The target is a BolA/IbaG family iron-sulfur metabolism protein from Sphingomonadales.

Target sequence: MTVAQEMETLLKGAFAPSKLEIINDSAKHSGHSGDDGSGESHFTIVIESEHFSGVSRLNRQRKINGALGDIPGQRVHALAIKASAPDE

Starting antibody Fv, with each chain numbered sequentially: VH: QVQLVQSGAEVKKPGASVKVSCKASGYTFTDSYINWVRQAPGQGLEWMGWIYAEDGGTDYAQKVQGRVTMTADTSTSTAYMDLRSLRSDDTAVYYCARISPGYGITAMDVWGQGTTVTVSS VL: DIVMTQTPLSLSVTPGQPASISCKSSQSLLGFPGVTLLYWYLQKPGQPPQLLIYELSKRASGVPDRFSGSGSGTDFTLKISRVEAEDVGIYYCMQIVNDTYTFGQGTKVEIK

Predicted structure:
Amino acid sequence: MTVAQEMETLLKGAFAPSKLEIINDSAKHSGHSGDDGSGESHFTIVIESEHFSGVSRLNRQRKINGALGDIPGQRVHALAIKASAPDE
Amino acid sequence: QVQLVQSGAEVKKPGASVKVSCKASGYTFTDSYINWVRQAPGQGLEWMGWIYAEDGGTDYAQKVQGRVTMTADTSTSTAYMDLRSLRSDDTAVYYCARISPGYGITAMDVWGQGTTVTVSS
Amino acid sequence: DIVMTQTPLSLSVTPGQPASISCKSSQSLLGFPGVTLLYWYLQKPGQPPQLLIYELSKRASGVPDRFSGSGSGTDFTLKISRVEAEDVGIYYCMQIVNDTYTFGQGTKVEIK
């Protein structure tokens, strides 16, 4: 199971998102700090869920970190997180 | 290396304003929050607010609401905290600190060196 | 809003011995199921605070495994399994529930 597939499973389970896109950005960051050469070091997550309604931007990102466990900053060097509620 | 470097010490009179700068380097500034935390002499830590660097969105602590303005300049990767109507109990060391959730750390993990602000007659 | 109470306020420890710091919150710090918004910082003499533990029990980068955080609900503990000279300083717990940030009053740890 790829890291992207694992993240997809975890985020679907936690947030039942109406939109979910996981974009591998590792090639854009080749040679930067944190590039481990795996091709799985940097991702963008675009996610829309009712669970984010009334939740501050930072707390949405904290909820997503909670669902992903040890993936952010450890198994994946960096994530760009774009979280929204359906009525935004 | 990830760094936050703050402007130098300030001495002000009551009623004046102070603007402290916090220059970030070594990471993507626009995807981060810059928090401001102060510490009065011999006292604990007090959170003042944060700014999200990309769009300038802010959240201020109730105690300083109405007296503080936080801004960010993405072209220089610098955050600013402007505190107005200074009082003697605003005497403190002021720290900036980042939160970068994309690195898996959802708390203030890198701190500036601190800026001493002294408010005295 | 949420009051964070640390005990003890001062702790003198023989090198190599364990230390334990308690932090109690006036409300639950459970933010999202499985996520407790409780944090620990160390401020060494003459330095800015540094992050030790985030979200109850997660160690920040570079933090030795002799530091551990635990607890639930409103009762939290930071443990240092073997105190070393470099661990001297003031330890703060902090919460961020409802976007309100408050620190405990601090616990000064010294080597005796």

All structures and changes in binding described here come from computation, not from experiment.

What happens when heavy p.Tyr52Phe and light p.Asp99Asn are made together? In the starting design, heavy Tyr52 rests against target Arg57, and light Asp99 hydrogen-bonds to target Ser56 and Asn59. Predicted affinity decreases, so the start remains the best design so far. The variant cannot be placed reliably on the target, and the loss cannot be assigned to either mutation alone.

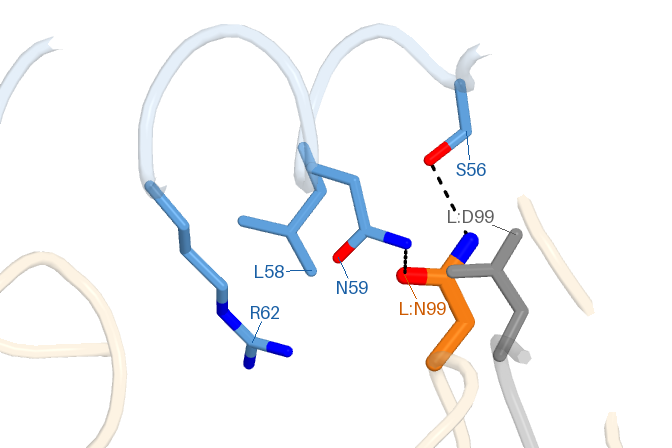
Light p.Asp99Asn, with the old side chain in gray, the new one in orange, and target Ser56, Leu58, Asn59 and Arg62 in blue. Here and below, any dashes link polar atoms that lie close in one sampled model; some don't hold up in repeat predictions, and the text doesn't count them.

How does heavy p.Ile105Asn fare, replacing a CDR-H3 isoleucine that only grazes target Asn65? Predicted binding is reduced. The asparagine meets target Leu58 and hydrogen-bonds to target Gln61 and, through its backbone, Arg62. The binder also shifts on the target, so these contacts may come at the cost of a better overall fit.

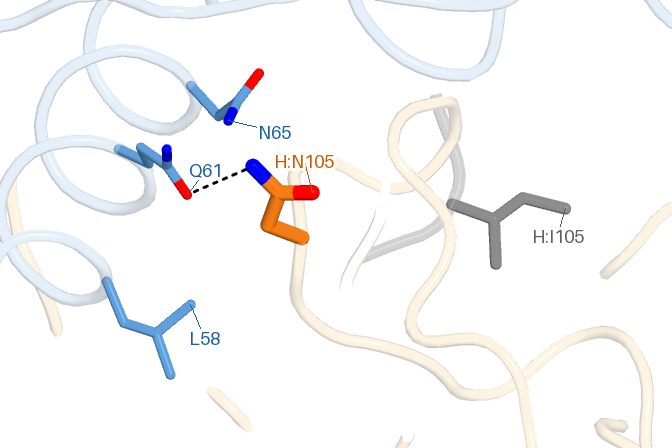
Heavy p.Ile105Asn near target Leu58, Gln61 and Asn65, with the old binder laid onto the new pose.

What does light p.Gly31Leu do at a CDR-L1 position with no steady hold on the target? Predicted affinity increases, and this becomes the best design so far. The leucine packs against target Asn59 and Lys63, and neighboring light Phe32 reaches target Ala67. The added packing probably outweighs two lost contacts, heavy Trp50 with target Leu58 and light Asp99 with target Asn59.

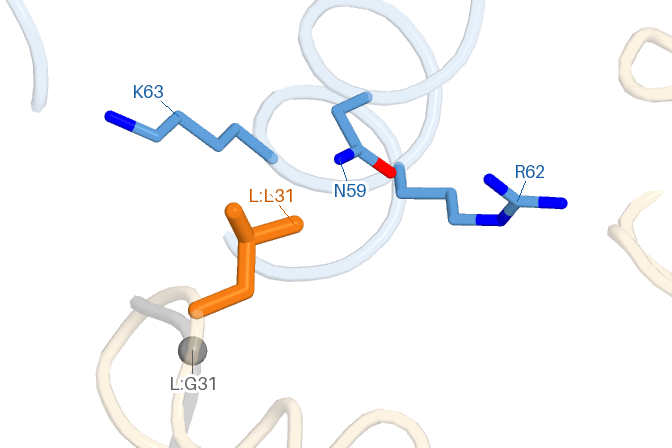
Light p.Gly31Leu beside target Asn59, Arg62 and Lys63.

Heavy Asp55, in CDR-H2, forms a salt bridge with target Arg57, so what follows from heavy p.Asp55Tyr? Predicted binding is essentially unchanged, and the mutation is not kept. The tyrosine finds no lasting partner, while heavy Tyr52 gains a hydrogen bond to target Arg57. That bond may compensate, or the salt bridge may be worth little, as is common where water competes for the charges.

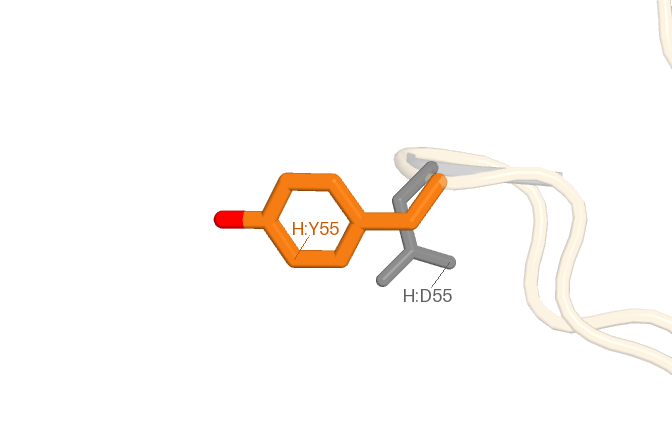
Heavy p.Asp55Tyr, with the old binder laid onto the new pose and no target residue close enough to draw.

What if CDR-H3 takes two aromatic rings, through heavy p.Ile99Trp and p.Gly102Phe? The isoleucine touches target Leu58, and the glycine shares a backbone-to-backbone hydrogen bond with target Leu79. The pair reduces predicted binding. Both contacts survive, and the phenylalanine adds packing on target Leu79 and Ala80, but heavy Pro101 loses its backbone hydrogen bond to target Asn65. Either ring might be distorting the loop.

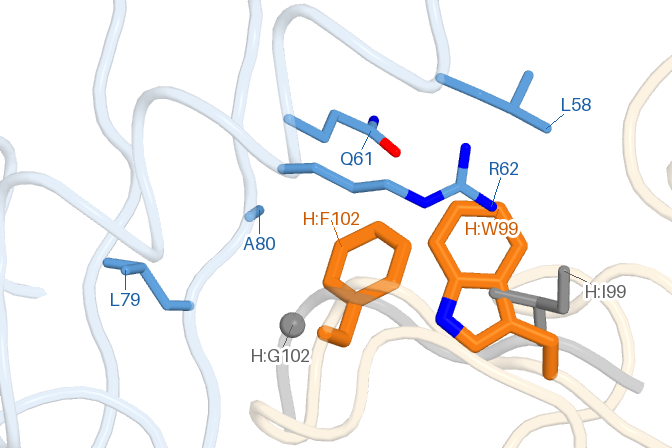
Heavy p.Ile99Trp and p.Gly102Phe among target Leu58, Gln61, Arg62, Leu79 and Ala80.

How does the design respond to heavy p.Tyr33Lys, where the CDR-H1 ring lies against target Arg57 and Leu58? Predicted affinity decreases sharply. No reliable bound arrangement emerges, so the reason must be inferred from chemistry: lysine gives up a broad packing surface and would bring a positive charge close to the target's arginine.

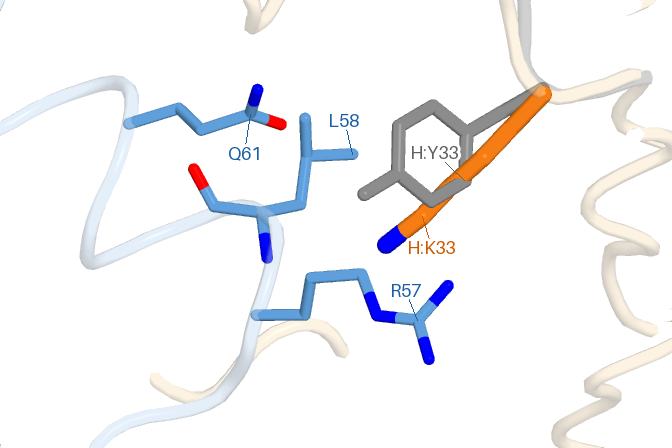
Heavy p.Tyr33Lys laid onto the earlier design's pose, near target Arg57, Leu58 and Gln61.

What comes of pairing heavy p.Gly104Ala with light p.Asp99Tyr? The glycine brushes target Asn65, Pro72 and Gly73, while the CDR-L3 aspartate hydrogen-bonds to target Ser56. Predicted binding is reduced. The alanine packs against target Pro72, and the tyrosine lies on target Ser56 and bonds to the backbone of target Gly54. Heavy Pro101 and Tyr103 lose contacts, which may explain the decline, though either mutation could be responsible.

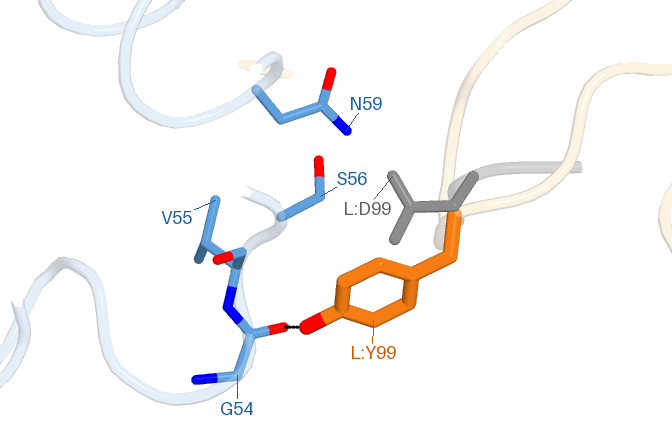
Light p.Asp99Tyr beside target Gly54, Val55, Ser56 and Asn59.

Light Leu31 sits against target Asn59 and Lys63, both polar, so how does light p.Leu31Gln compare? Predicted affinity decreases. The glutamine makes no stable contact, and light Phe32 lets go of target Phe15 and Ala67, although light Asp99 gains a salt bridge to target Arg62. Polar residues have hydrocarbon portions too, and leucine probably suits this spot by covering them.

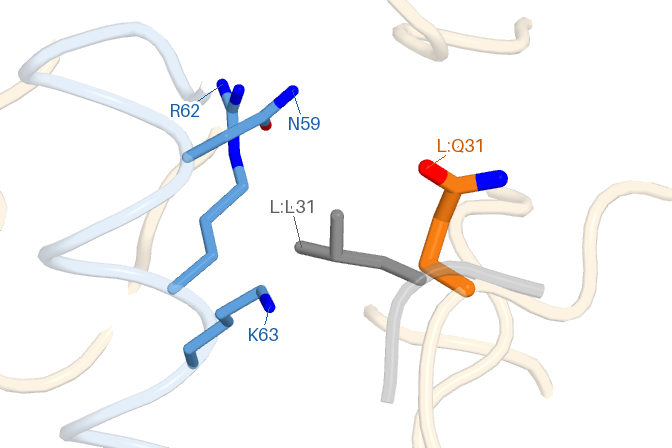
Light p.Leu31Gln with target Asn59, Arg62 and Lys63.

What is the effect of heavy p.Pro101Leu, given that this CDR-H3 proline touches target Gln61 and bonds through its backbone to target Asn65? Predicted binding is improved, and the mutation is carried forward. The leucine backbone hydrogen-bonds to target Gln61, while heavy Gly104 takes over the bond to target Asn65. Replacing proline frees a backbone NH and loosens the loop, which may let it settle better, even though heavy Asp55 loses its salt bridge.

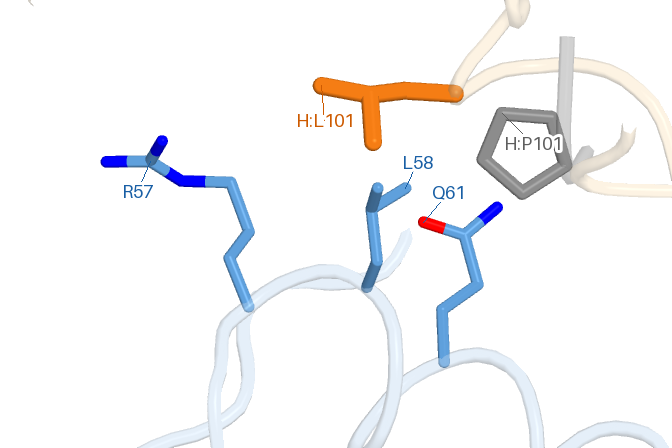
Heavy p.Pro101Leu next to target Arg57, Leu58 and Gln61.

What happens when light p.Ile96Ala shortens a CDR-L3 side chain that leans on target Arg62? Predicted affinity stays about level, and the isoleucine is retained. Alanine hardly reaches the arginine, but contacts appear elsewhere, including the salt bridge from heavy Asp55 to target Arg57. The lost packing seems either minor or offset.

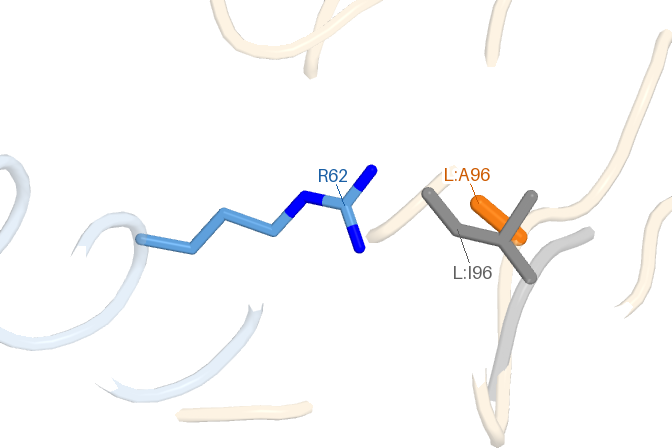
Light p.Ile96Ala facing target Arg62.

How does light p.Leu31Tyr fare, with the leucine now touching target Asn59, Arg62 and Lys63? There is a large decrease in predicted affinity. The ring still meets target Asn59 and Lys63, but light Phe32 loses target Ala67, and light Asp99 loses its bond to target Ser56. Tyrosine may be too bulky to sit here without disturbing its neighbors, although the contacts do not fully explain so large a drop.

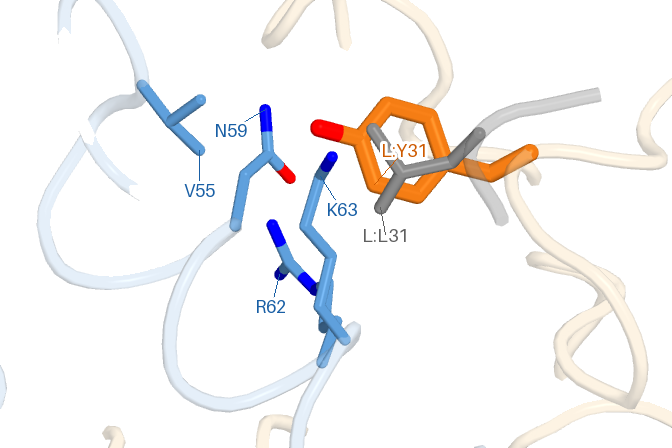
Light p.Leu31Tyr among target Val55, Asn59, Arg62 and Lys63.

What do heavy p.Gly104Tyr and p.Thr106Leu do together in CDR-H3? The glycine backbone bonds to target Asn65, while the threonine contacts target Leu58, Gln61 and Arg62, bonding to that arginine through both side chain and backbone. Predicted affinity increases, and both mutations join the best design so far. The backbone bonds persist, the tyrosine covers target Pro72 and Gly73, and the leucine keeps the threonine's packing partners without its hydroxyl. Greater burial of nonpolar surface is a plausible reason, but each mutation's share is unknown.

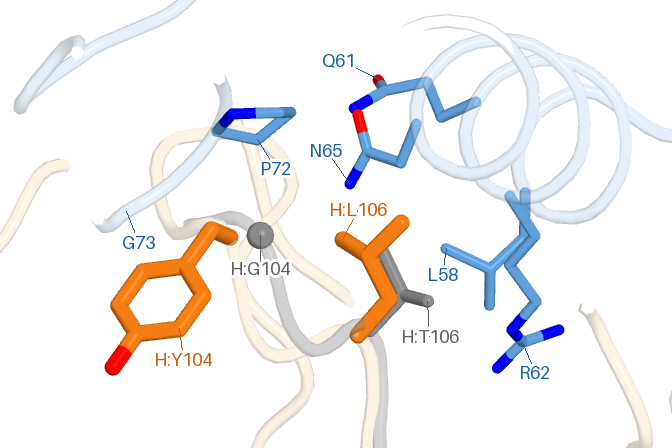
Heavy p.Gly104Tyr and p.Thr106Leu with target Leu58, Gln61, Arg62, Asn65, Pro72 and Gly73.

What does heavy p.Tyr52Phe do alone, taking the hydroxyl off the ring that rests on target Arg57? It leaves predicted binding about the same and is not adopted. Phenylalanine makes the same contact, so the hydroxyl looks dispensable. This suggests that light p.Asp99Asn caused the loss when the two were paired, though the surrounding design has since changed.

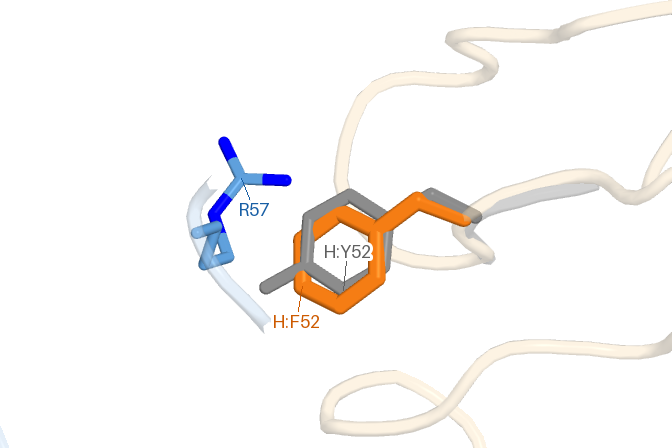
Heavy p.Tyr52Phe against target Arg57.

And what of adding a hydroxyl with light p.Phe32Tyr, where the CDR-L1 ring contacts target Phe15, Lys63, Gly66 and Ala67? Predicted binding is effectively unchanged, so phenylalanine stays. Tyrosine touches the same residues, which suggests that the shared ring does the work.

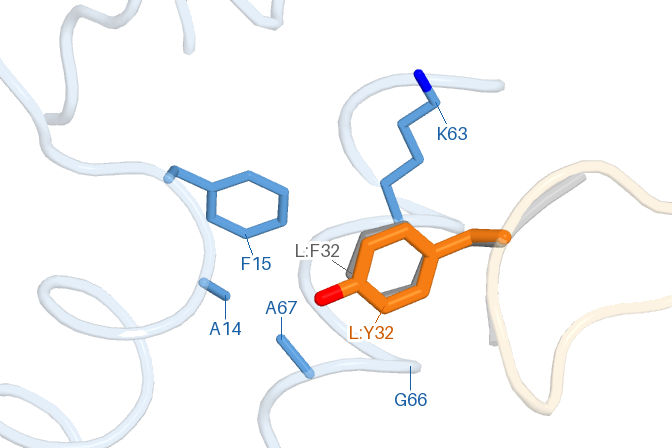
Light p.Phe32Tyr among target Ala14, Phe15, Lys63, Gly66 and Ala67.

What if light p.Leu31Lys replaces the leucine lying on target Asn59 and Lys63? Predicted affinity decreases. The lysine only skims target Asn59, light Phe32 slips off target Phe15 and Ala67, and light Asp99 loses its bond to target Ser56. A positive charge is probably unwelcome near target Arg62 and Lys63.

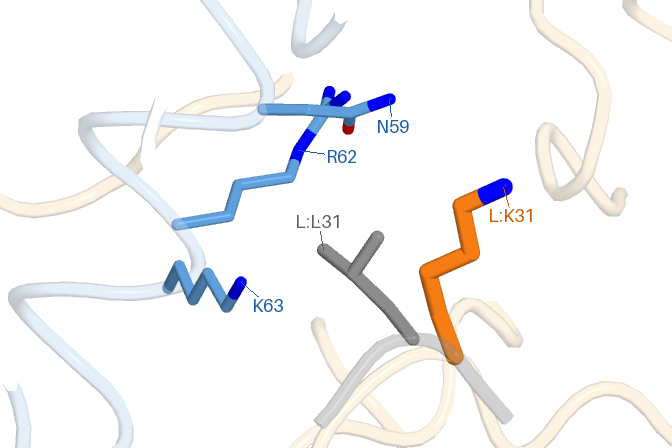
Light p.Leu31Lys near target Asn59, Arg62 and Lys63.

How does heavy p.Leu106Asp compare with a leucine that packs against target Leu58, Gln61 and Arg62 and bonds to that arginine through its backbone? Predicted binding is greatly reduced. The aspartate gains a salt bridge to target Arg62 but gives up target Leu58 and Gln61. Heavy Leu101 and Tyr104 lose their backbone bonds to the target, while heavy Gly102 forms others. The charge pair probably cannot repay the lost packing and the cost of stripping water from a carboxylate.

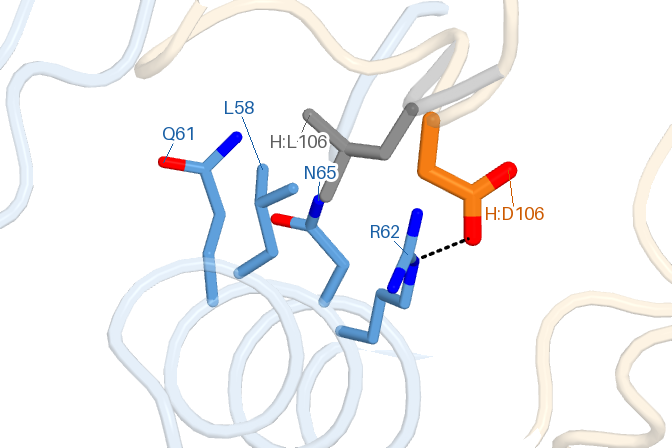
Heavy p.Leu106Asp beside target Leu58, Gln61, Arg62 and Asn65.

The best design overall combines light p.Gly31Leu with heavy p.Pro101Leu, p.Gly104Tyr and p.Thr106Leu. Its predicted binding is greatly improved over the start, and its interface is modelled with confidence.

Final sequence: VH: QVQLVQSGAEVKKPGASVKVSCKASGYTFTDSYINWVRQAPGQGLEWMGWIYAEDGGTDYAQKVQGRVTMTADTSTSTAYMDLRSLRSDDTAVYYCARISLGYYILAMDVWGQGTTVTVSS VL: DIVMTQTPLSLSVTPGQPASISCKSSQSLLLFPGVTLLYWYLQKPGQPPQLLIYELSKRASGVPDRFSGSGSGTDFTLKISRVEAEDVGIYYCMQIVNDTYTFGQGTKVEIK

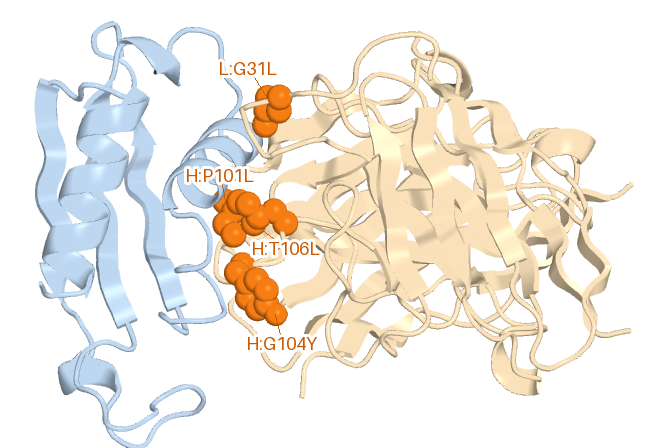
The whole final complex, with the target in pale blue, the binder in pale orange and the side chains that differ from the start as orange spheres.

Against this target, the predictions favor nonpolar packing along its helix from Arg57 to Ala67, supported by backbone hydrogen bonds from CDR-H3. Leucines at heavy 101 and 106 cover target Leu58 and Gln61, and heavy Tyr104, introduced only together with heavy Leu106, reaches the target loop at Pro72 and Gly73. Heavy 33 strongly favors tyrosine over lysine. Light 31 favors leucine over glycine, glutamine, lysine and especially tyrosine, and light Asp99 seems worth keeping opposite target Ser56. Either phenylalanine or tyrosine serves at heavy 52 and light 32, while heavy 55 and light 96 tolerate the replacements tried.

The predictions disfavor swapping packing residues for charged ones, even where a salt bridge results, as with aspartate at heavy 106. They also weigh against asparagine at heavy 105 and the pair of large rings at heavy 99 and 102. An added contact appears to help only when the surrounding loops still fit the target.